Biochemist: The target is the EF-Hand 1, calcium-binding site domain-containing protein from Rozella allomycis: MAELIPPFLTPKNQLSPLFEKIFTSIFKKYDLDQDGCLNKSELDAFALATNGEQFEEESLKKILELVEKNEQGFLTLKGFLQMYACQALADKDETWNDLKTHGFSYDYILEKMKRKEPIVPKHQIGRKNKSKKNHK

The starting minibinder is: SEAERRRYAELRRRWAQGWASYLQSRSPLSPEGRQILIEFLADLLRHKHGVPASQAEVERAVDAAMDQ

In silico complex, binder last:
């Protein structure tokens, strides 16, 4: 009971260290060119995986005016974390659904914390030469 | 129904609170940023969450969130 997962946000409404790391790992999955930003194609891939559809272009433009973007208009890591801090304040259940979609269910995170193991997406295990994806 | 209207008002309030409180606390919103936030939330609530959300209703929720 006293060993529950920490809340998404600190009392100062910053992502807690645990969830900052988790959301950073999700961001890095989509930052294919490793430039610390998500371009349009990478962000669309994130939206498709998370929501089942791409962001509407006008909605994306508004998001990028509200959170940090780079000079090319690409979403930075900080902007991505800001977006999820806002979402976590607004709707914790939707935030958990997004995490579960990316391999971070509540029970999985809790298990990793109890075992003091690295919290990586459930489907990243065996990153050497073993592939878990036989199905398209 | 009255229960459904209460749920819609709560969703508008909750989403306005989450976004407005966070954004204002990190970097105070310009008048342009505030308007963009209002438009974004109205679109989000209507299109993703199926919540009736005029810009006027969302503006009131954003203003309430920023005054707290």

Structural biologist: The structures and binding effects, however plausible, are computed rather than measured.

Biochemist: What does Arg14Phe/Gly18Trp/Gly33Tyr do to the binder?

Structural biologist: Arg14 rests on target Ala90, Gly18 grazes Cys86, Leu89 and Ala90, and Gly33 grazes Leu66. The mutant scores far below the starting design, our reference, and has no reliable pose. Large rings may not fit where the glycines face the target.

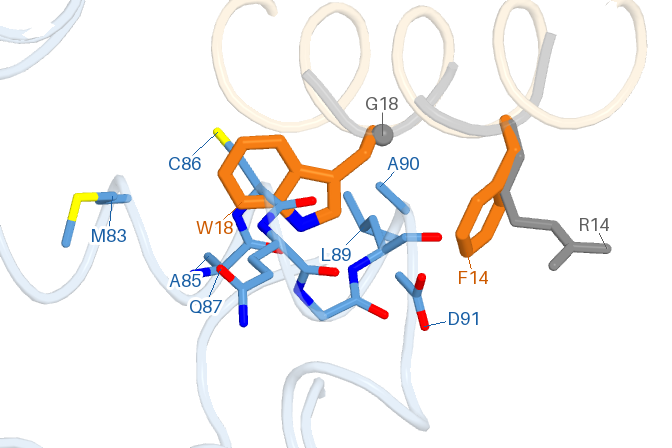
Gly18Trp and Arg14Phe overlaid on the reference pose near Cys86, Leu89 and Ala90, with old side chains gray, new ones orange and target residues blue. Here and below, any dashes link polar atoms that lie close in one sampled model; the discussion ignores those that don't recur across predictions.

Biochemist: And Trp15Phe/Arg26Thr/Glu39Arg/Lys48Glu?

Structural biologist: On the target, Trp15 contacts Ala90, Asp91 and Glu94, Arg26 brushes Gln14, and Glu39 meets Lys62. Lys48 hydrogen-bonds to Asn51 and salt-bridges to Glu94. Predicted binding is greatly diminished, with no credible pose. Both charge reversals could bring like charges together.

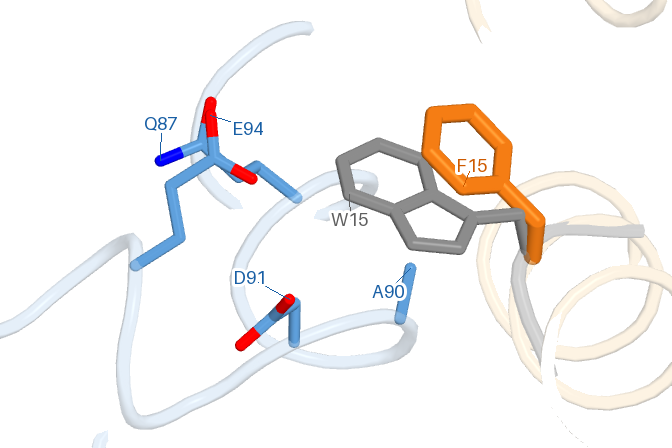
Trp15Phe overlaid near target Ala90, Asp91 and Glu94.

Biochemist: What about Arg14Ile/Glu39Pro/Phe40Tyr?

Structural biologist: Arg14 touches target Ala90 and Glu39 touches Lys62, while Phe40 lies against Lys62, Ile63 and Leu66. This scores far below the reference, and its placement is uncertain. Proline lacks a backbone amide hydrogen and may disrupt the binder's second helix.

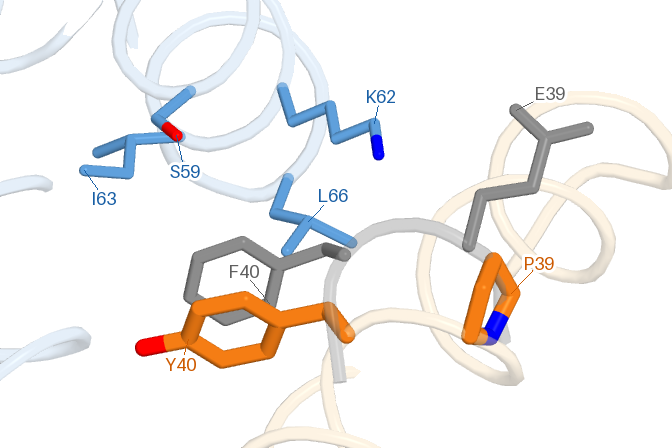
Phe40Tyr and Glu39Pro beside target Lys62, Ile63 and Leu66.

Biochemist: How does Arg14Ile/Arg26Leu/Glu39Asn fare?

Structural biologist: The old residues touch target Ala90, Gln14 and Lys62, respectively, Arg26 only lightly. The mutant is predicted to diminish binding sharply and yields no dependable complex. Such modest contacts do not explain the drop.

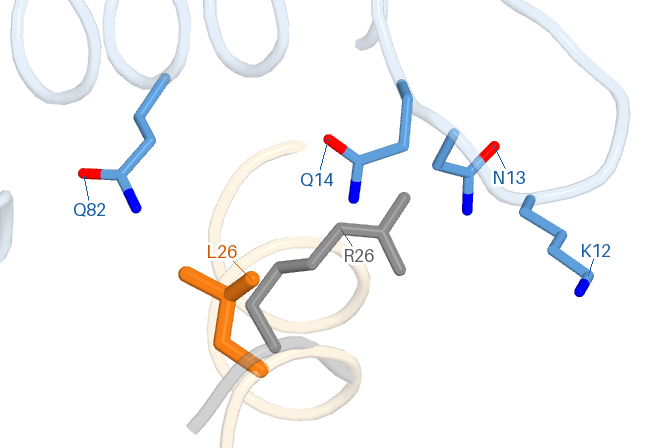
Arg26Leu near target Asn13, Gln14 and Gln82.

Biochemist: Take Trp15Arg/Gly18Asn/Tyr22Leu/Phe40Met.

Structural biologist: Trp15 and Gly18 sit by target Ala90, and Phe40 by Ile63 and Leu66. Tyr22 spans Asn13, Gln82, Ala85, Cys86 and Leu89. The mutant scores far below the reference, without a trustworthy pose. Removing three aromatic rings at once probably sacrifices too much packing.

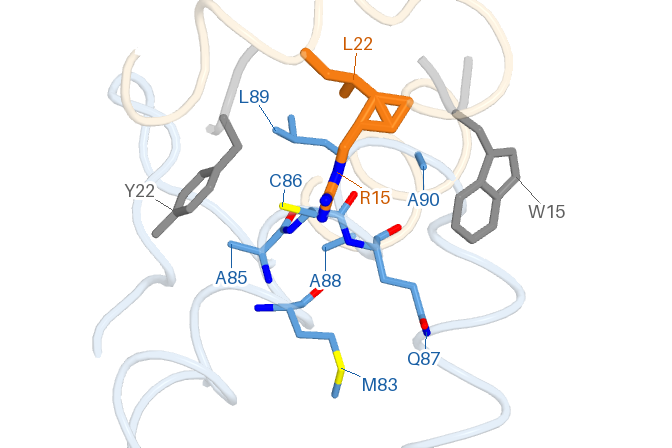
Tyr22Leu and Trp15Arg overlaid near target Cys86, Leu89 and Ala90.

Biochemist: And Trp15Phe/Tyr22Met/Arg26Tyr/Glu39Ala?

Structural biologist: Trp15 reaches target Glu94, Tyr22 reaches Gln82, Arg26 skims Gln14, and Glu39 meets Lys62. This scores below the reference. Phe15 keeps Ala90 and Asp91 but loses Glu94, Met22 trades Gln82 for Leu9, Tyr26 picks up Gln82, and Ala39 still touches Lys62. Binder Trp19 also leaves target Leu66, so thinner packing may be the cost.

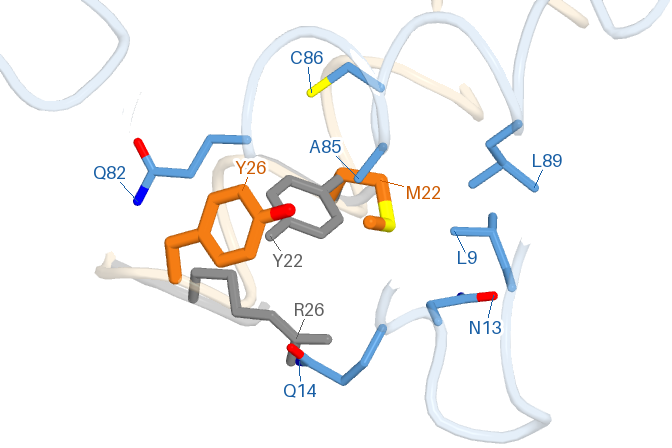
Tyr22Met and Arg26Tyr near target Leu9, Asn13, Gln82 and Leu89.

Biochemist: What happens with Gly18Ala/Tyr22Gln/Lys48Arg?

Structural biologist: Gly18 hardly reaches target Leu89 and Ala90, Tyr22 lies across Asn13 and the helix bearing Cys86, and Lys48 pairs with Asn51 and Glu94. The mutant is predicted to boost binding and becomes the reference.

Ala18 now nestles against target Leu89 and Ala90. Gln22 hydrogen-bonds to the Asn13 backbone while touching Cys86 and Leu89, Arg48 keeps the lysine's partners, and binder Trp19 gains Val67. A gap-filling methyl that favors helix and a new hydrogen bond could both help, though their effects cannot be separated.

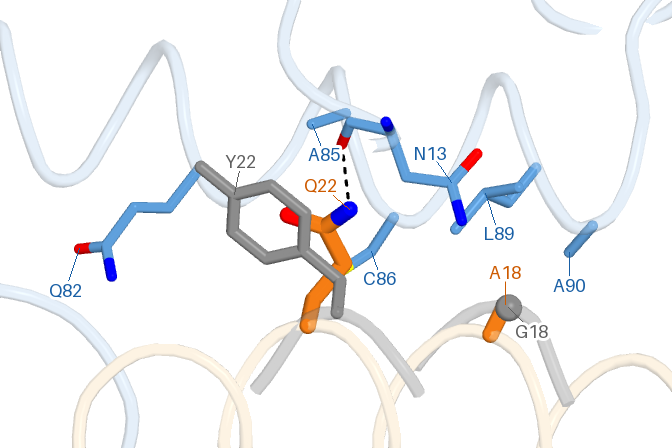
Tyr22Gln and Gly18Ala with target Asn13, Cys86, Leu89 and Ala90.

Biochemist: From there, what about Trp19His/Ile36Glu/Leu37Phe/Phe40Ile?

Structural biologist: All four touch target Leu66, with Trp19 also on Val67 and Cys86, and Ile36 near Glu65. The mutant scores far below the reference and cannot be placed reliably. It likely breaks up a hydrophobic cluster, and Glu36 may repel Glu65.

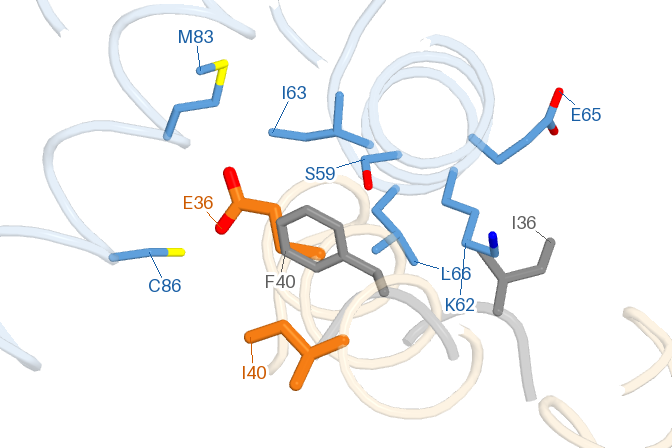
Phe40Ile and Ile36Glu overlaid near target Lys62, Glu65 and Leu66.

Biochemist: And Arg14Trp/Arg26Asn/Ile36Tyr/Glu39Tyr?

Structural biologist: Arg14 meets target Ala90, and Arg26 now rests on Gln82, near the like-charged Lys78. Ile36 and Glu39 share Lys62. Modelled binding is much diminished, and no convincing pose emerges. The added rings may crowd the interface.

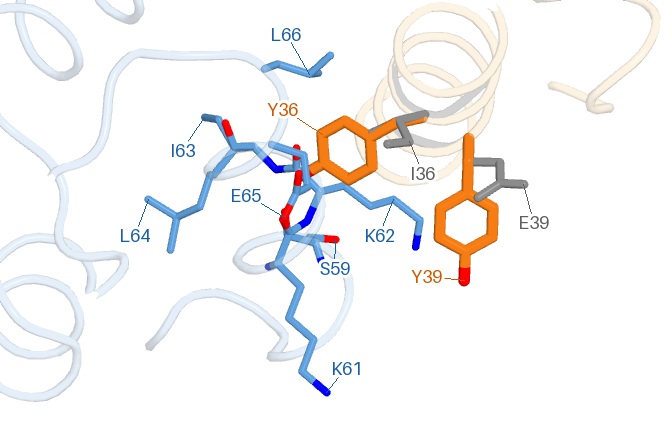
Ile36Tyr and Glu39Tyr overlaid near target Lys62, Glu65 and Leu66.

Biochemist: How about Trp15Phe/Ala18Gly/Ile36Asn?

Structural biologist: Trp15 covers target Gln87, Ala90 and Asp91, Ala18 meets Leu89 and Ala90, and Ile36 contacts Lys62, Glu65 and Leu66. This scores far below the reference, with its pose in doubt. Each substitution removes nonpolar surface, and glycine and asparagine may also weaken the helices.

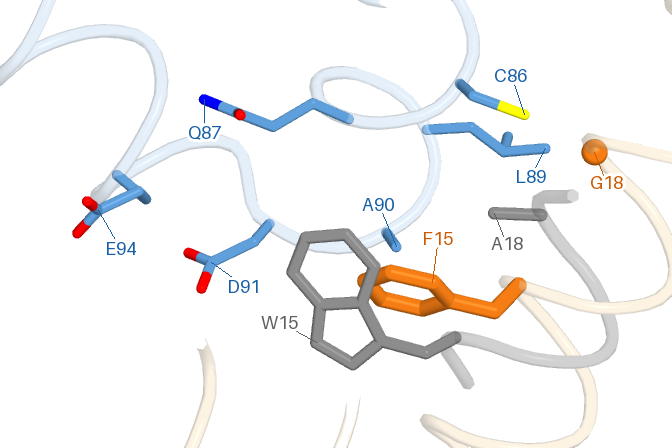
Trp15Phe and Ala18Gly near target Gln87, Leu89, Ala90 and Asp91.

Biochemist: What comes of Ala18Leu/Ser21Asn/Ile36Val/Asp43Glu?

Structural biologist: Ala18 sits against target Leu89, which Ser21 grazes. Ile36 touches Leu66, and Asp43 salt-bridges to Lys62. The mutant is predicted to diminish binding greatly, leaving no reliable structure. Position 18 may have little room, since tryptophan and asparagine there also appear in low-scoring mutants.

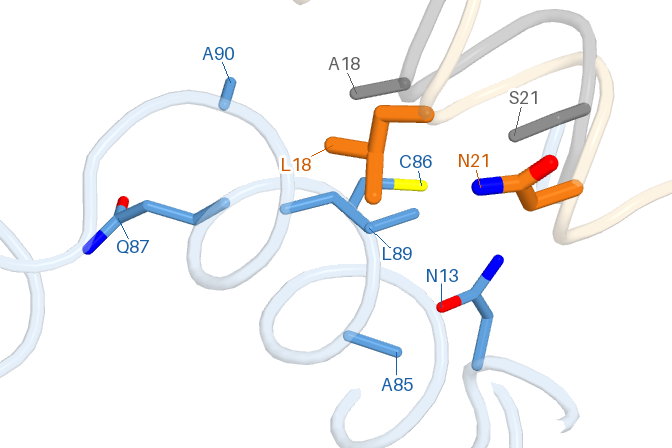
Ala18Leu and Ser21Asn overlaid near target Cys86, Leu89 and Ala90.

Biochemist: And Gln22Met/Ile36Leu/Glu39Met?

Structural biologist: Gln22 bonds to the target's Asn13 backbone, while Ile36 and Glu39 lean on Lys62. The mutant scores far below the reference, with no settled pose. Methionine cannot reproduce the amide's hydrogen bond, which may be part of the reason.

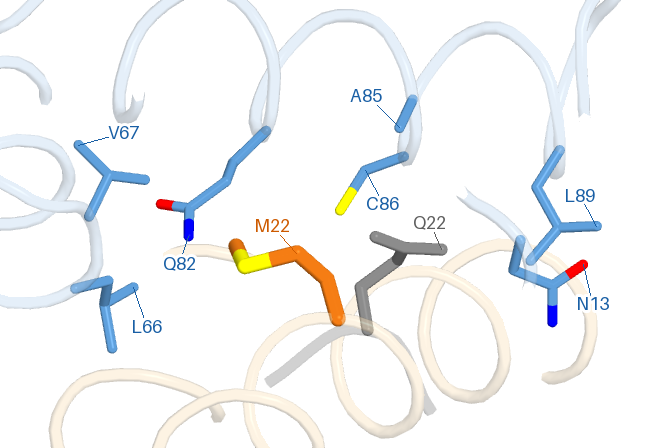
Gln22Met near target Asn13, Cys86 and Leu89.

Biochemist: What does Trp15Phe/Gln22Tyr/Phe40Tyr/Asp43Glu do?

Structural biologist: Trp15 contacts target Asp91, Gln22 bonds to Asn13, and Phe40 and Asp43 both engage Lys62. Predicted binding is sharply diminished, and the pose is unreliable. Giving up glutamine's hydrogen bond while shrinking the ring at 15 may contribute.

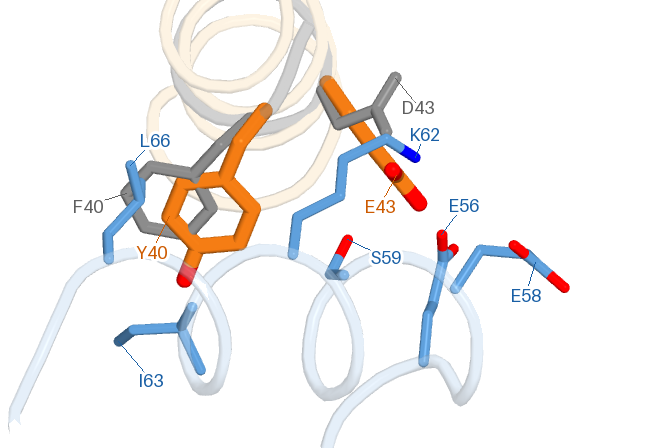
Phe40Tyr and Asp43Glu overlaid near target Lys62, Ile63 and Leu66.

Biochemist: Consider Leu23Val/Arg26Lys/Glu39Arg/Asp43Lys.

Structural biologist: Leu23 touches target Leu66, Arg26 touches Gln82, and the two acids flank Lys62. This scores far below the reference and gives no credible complex. Making both acids positive probably replaces attraction to Lys62 with repulsion.

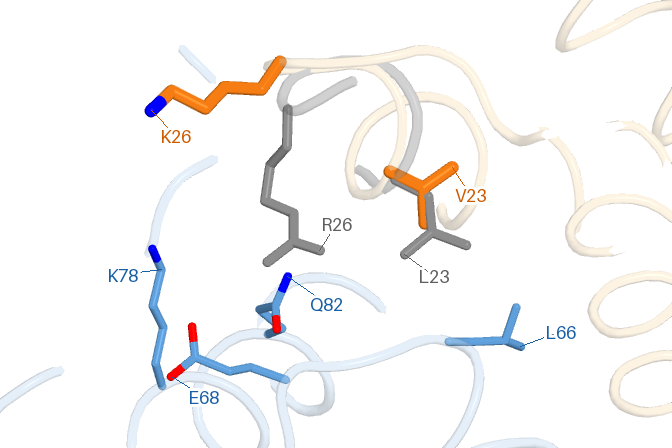
Arg26Lys and Leu23Val overlaid near target Leu66, Lys78 and Gln82.

Biochemist: And Leu11Lys/Trp15Tyr/Ile36Thr/Phe40Tyr?

Structural biologist: Leu11 has no lasting target contact, Trp15 covers Gln87, Ala90 and Asp91, and Ile36 and Phe40 share Lys62 and Leu66. The mutant scores above the reference and replaces it.

Tyr15 hydrogen-bonds to target Asp91 and Thr36 to Glu65, both retaining packing. Tyr40 keeps the phenylalanine's contacts and Lys11 grazes Asp91, although binder Trp19 loses Leu66 and Val67. Hydroxyls pairing with target carboxylates plausibly explain the gain. Tyr40 also appears in two low-scoring mutants, so its own contribution is unclear.

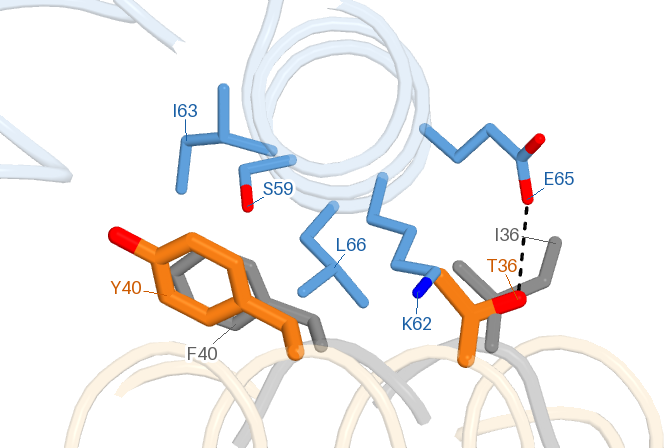
Phe40Tyr and Ile36Thr with target Lys62, Ile63, Glu65 and Leu66.

Biochemist: What about Arg14Tyr/Gly33Asp/Tyr40Lys?

Structural biologist: Arg14 and Gly33 just brush target Ala90 and Leu66, respectively, while Tyr40 lies on Lys62, Ile63 and Leu66. The mutant is predicted to diminish binding greatly. The binder shifts: Tyr14 makes no stable contact, Asp33 presses on Leu66, and Lys40 only skims Ser59. The hydrogen bonds to Asp91 and Glu65 vanish, as does Ala18's contact with Ala90. Charges probably suit the hydrophobic patch around Leu66 poorly.

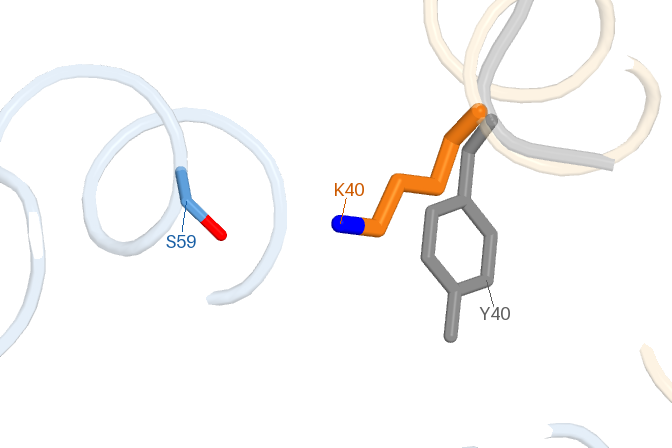
Tyr40Lys near target Ser59, with the old binder overlaid on the new pose.

Biochemist: How does Ala20Val/Arg26Val/Gly33Ile compare?

Structural biologist: Ala20 has no regular target partner, Arg26 rests on Gln82 near Lys78, and Gly33 brushes Leu66. It scores about level with the reference, which stays. Neither valine holds a contact, Ile33 grazes Glu65 and Leu66, and binder Trp19 trades Met83 for Leu66 and Val67. Losing Gln82 may be offset by relieving repulsion from Lys78. Evidently position 33 can accept some bulk here.

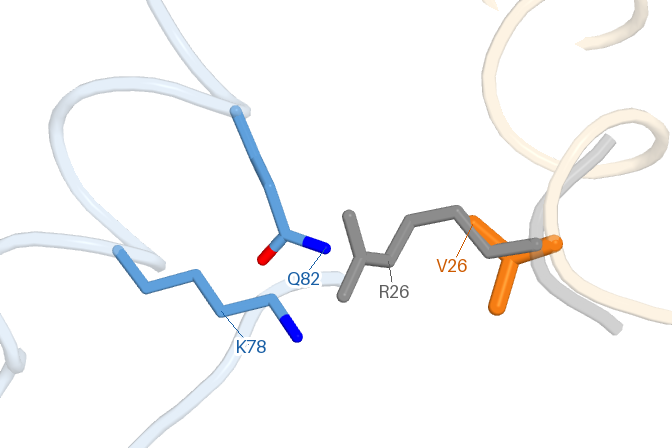
Arg26Val near target Lys78 and Gln82.

Biochemist: And Lys11Glu/Arg14Val/Arg26Gly?

Structural biologist: Lys11 and Arg14 lightly touch target Asp91 and Ala90, respectively, and Arg26 meets Gln82. This scores below the reference. Val14 settles on Ala90, but Glu11 and Gly26 have no steady partners. Since the Val26 mutant loses Gln82 at no net cost, likelier causes are an acid near Asp91 or glycine loosening the helix.

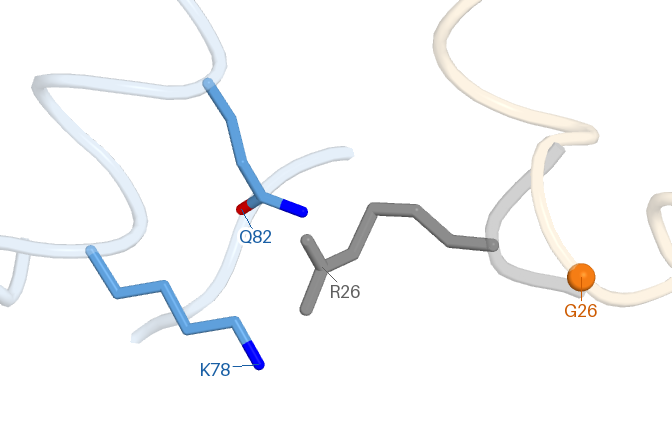
Arg26Gly near target Lys78 and Gln82.

Biochemist: Which design is best overall?

Structural biologist: The one combining Gly18Ala/Tyr22Gln/Lys48Arg with Leu11Lys/Trp15Tyr/Ile36Thr/Phe40Tyr. It scores far above the start and has a confidently predicted interface: SEAERRRYAEKRRRYAQAWASQLQSRSPLSPEGRQTLIEYLADLLRHRHGVPASQAEVERAVDAAMDQ

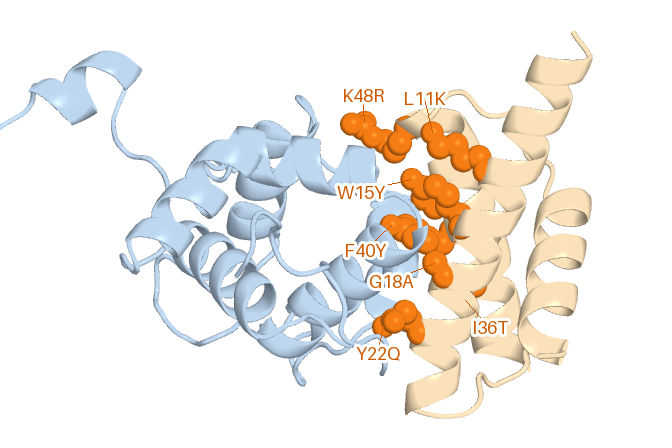
The final complex, with the target pale blue, the binder pale orange and side chains differing from the start as orange spheres.

Biochemist: So what does this target want from a binder?

Structural biologist: The predictions favor hydrophobic packing edged by hydrogen bonds, though no substitution is tested alone. On the binder's first helix, that means Tyr15 bonding to target Asp91, a small Ala18 against Leu89 and Ala90, Trp19 on Ile63, Met83 and Cys86, and Gln22 bonding to the Asn13 backbone. Binder Leu23, Leu37 and an aromatic at 40 cover target Leu66, while Thr36 bonds to Glu65. Binder Glu39 and Asp43 complement target Lys62, and Arg48 and His49 rest on Asn51 and Glu94, respectively.

Binder positions 20, 26 and 33 look more tolerant. The predictions argue against bulk at 18, losing the rings at 15, 19 or 40, proline within a helix, charges on the Leu66 patch and positive residues facing Lys62.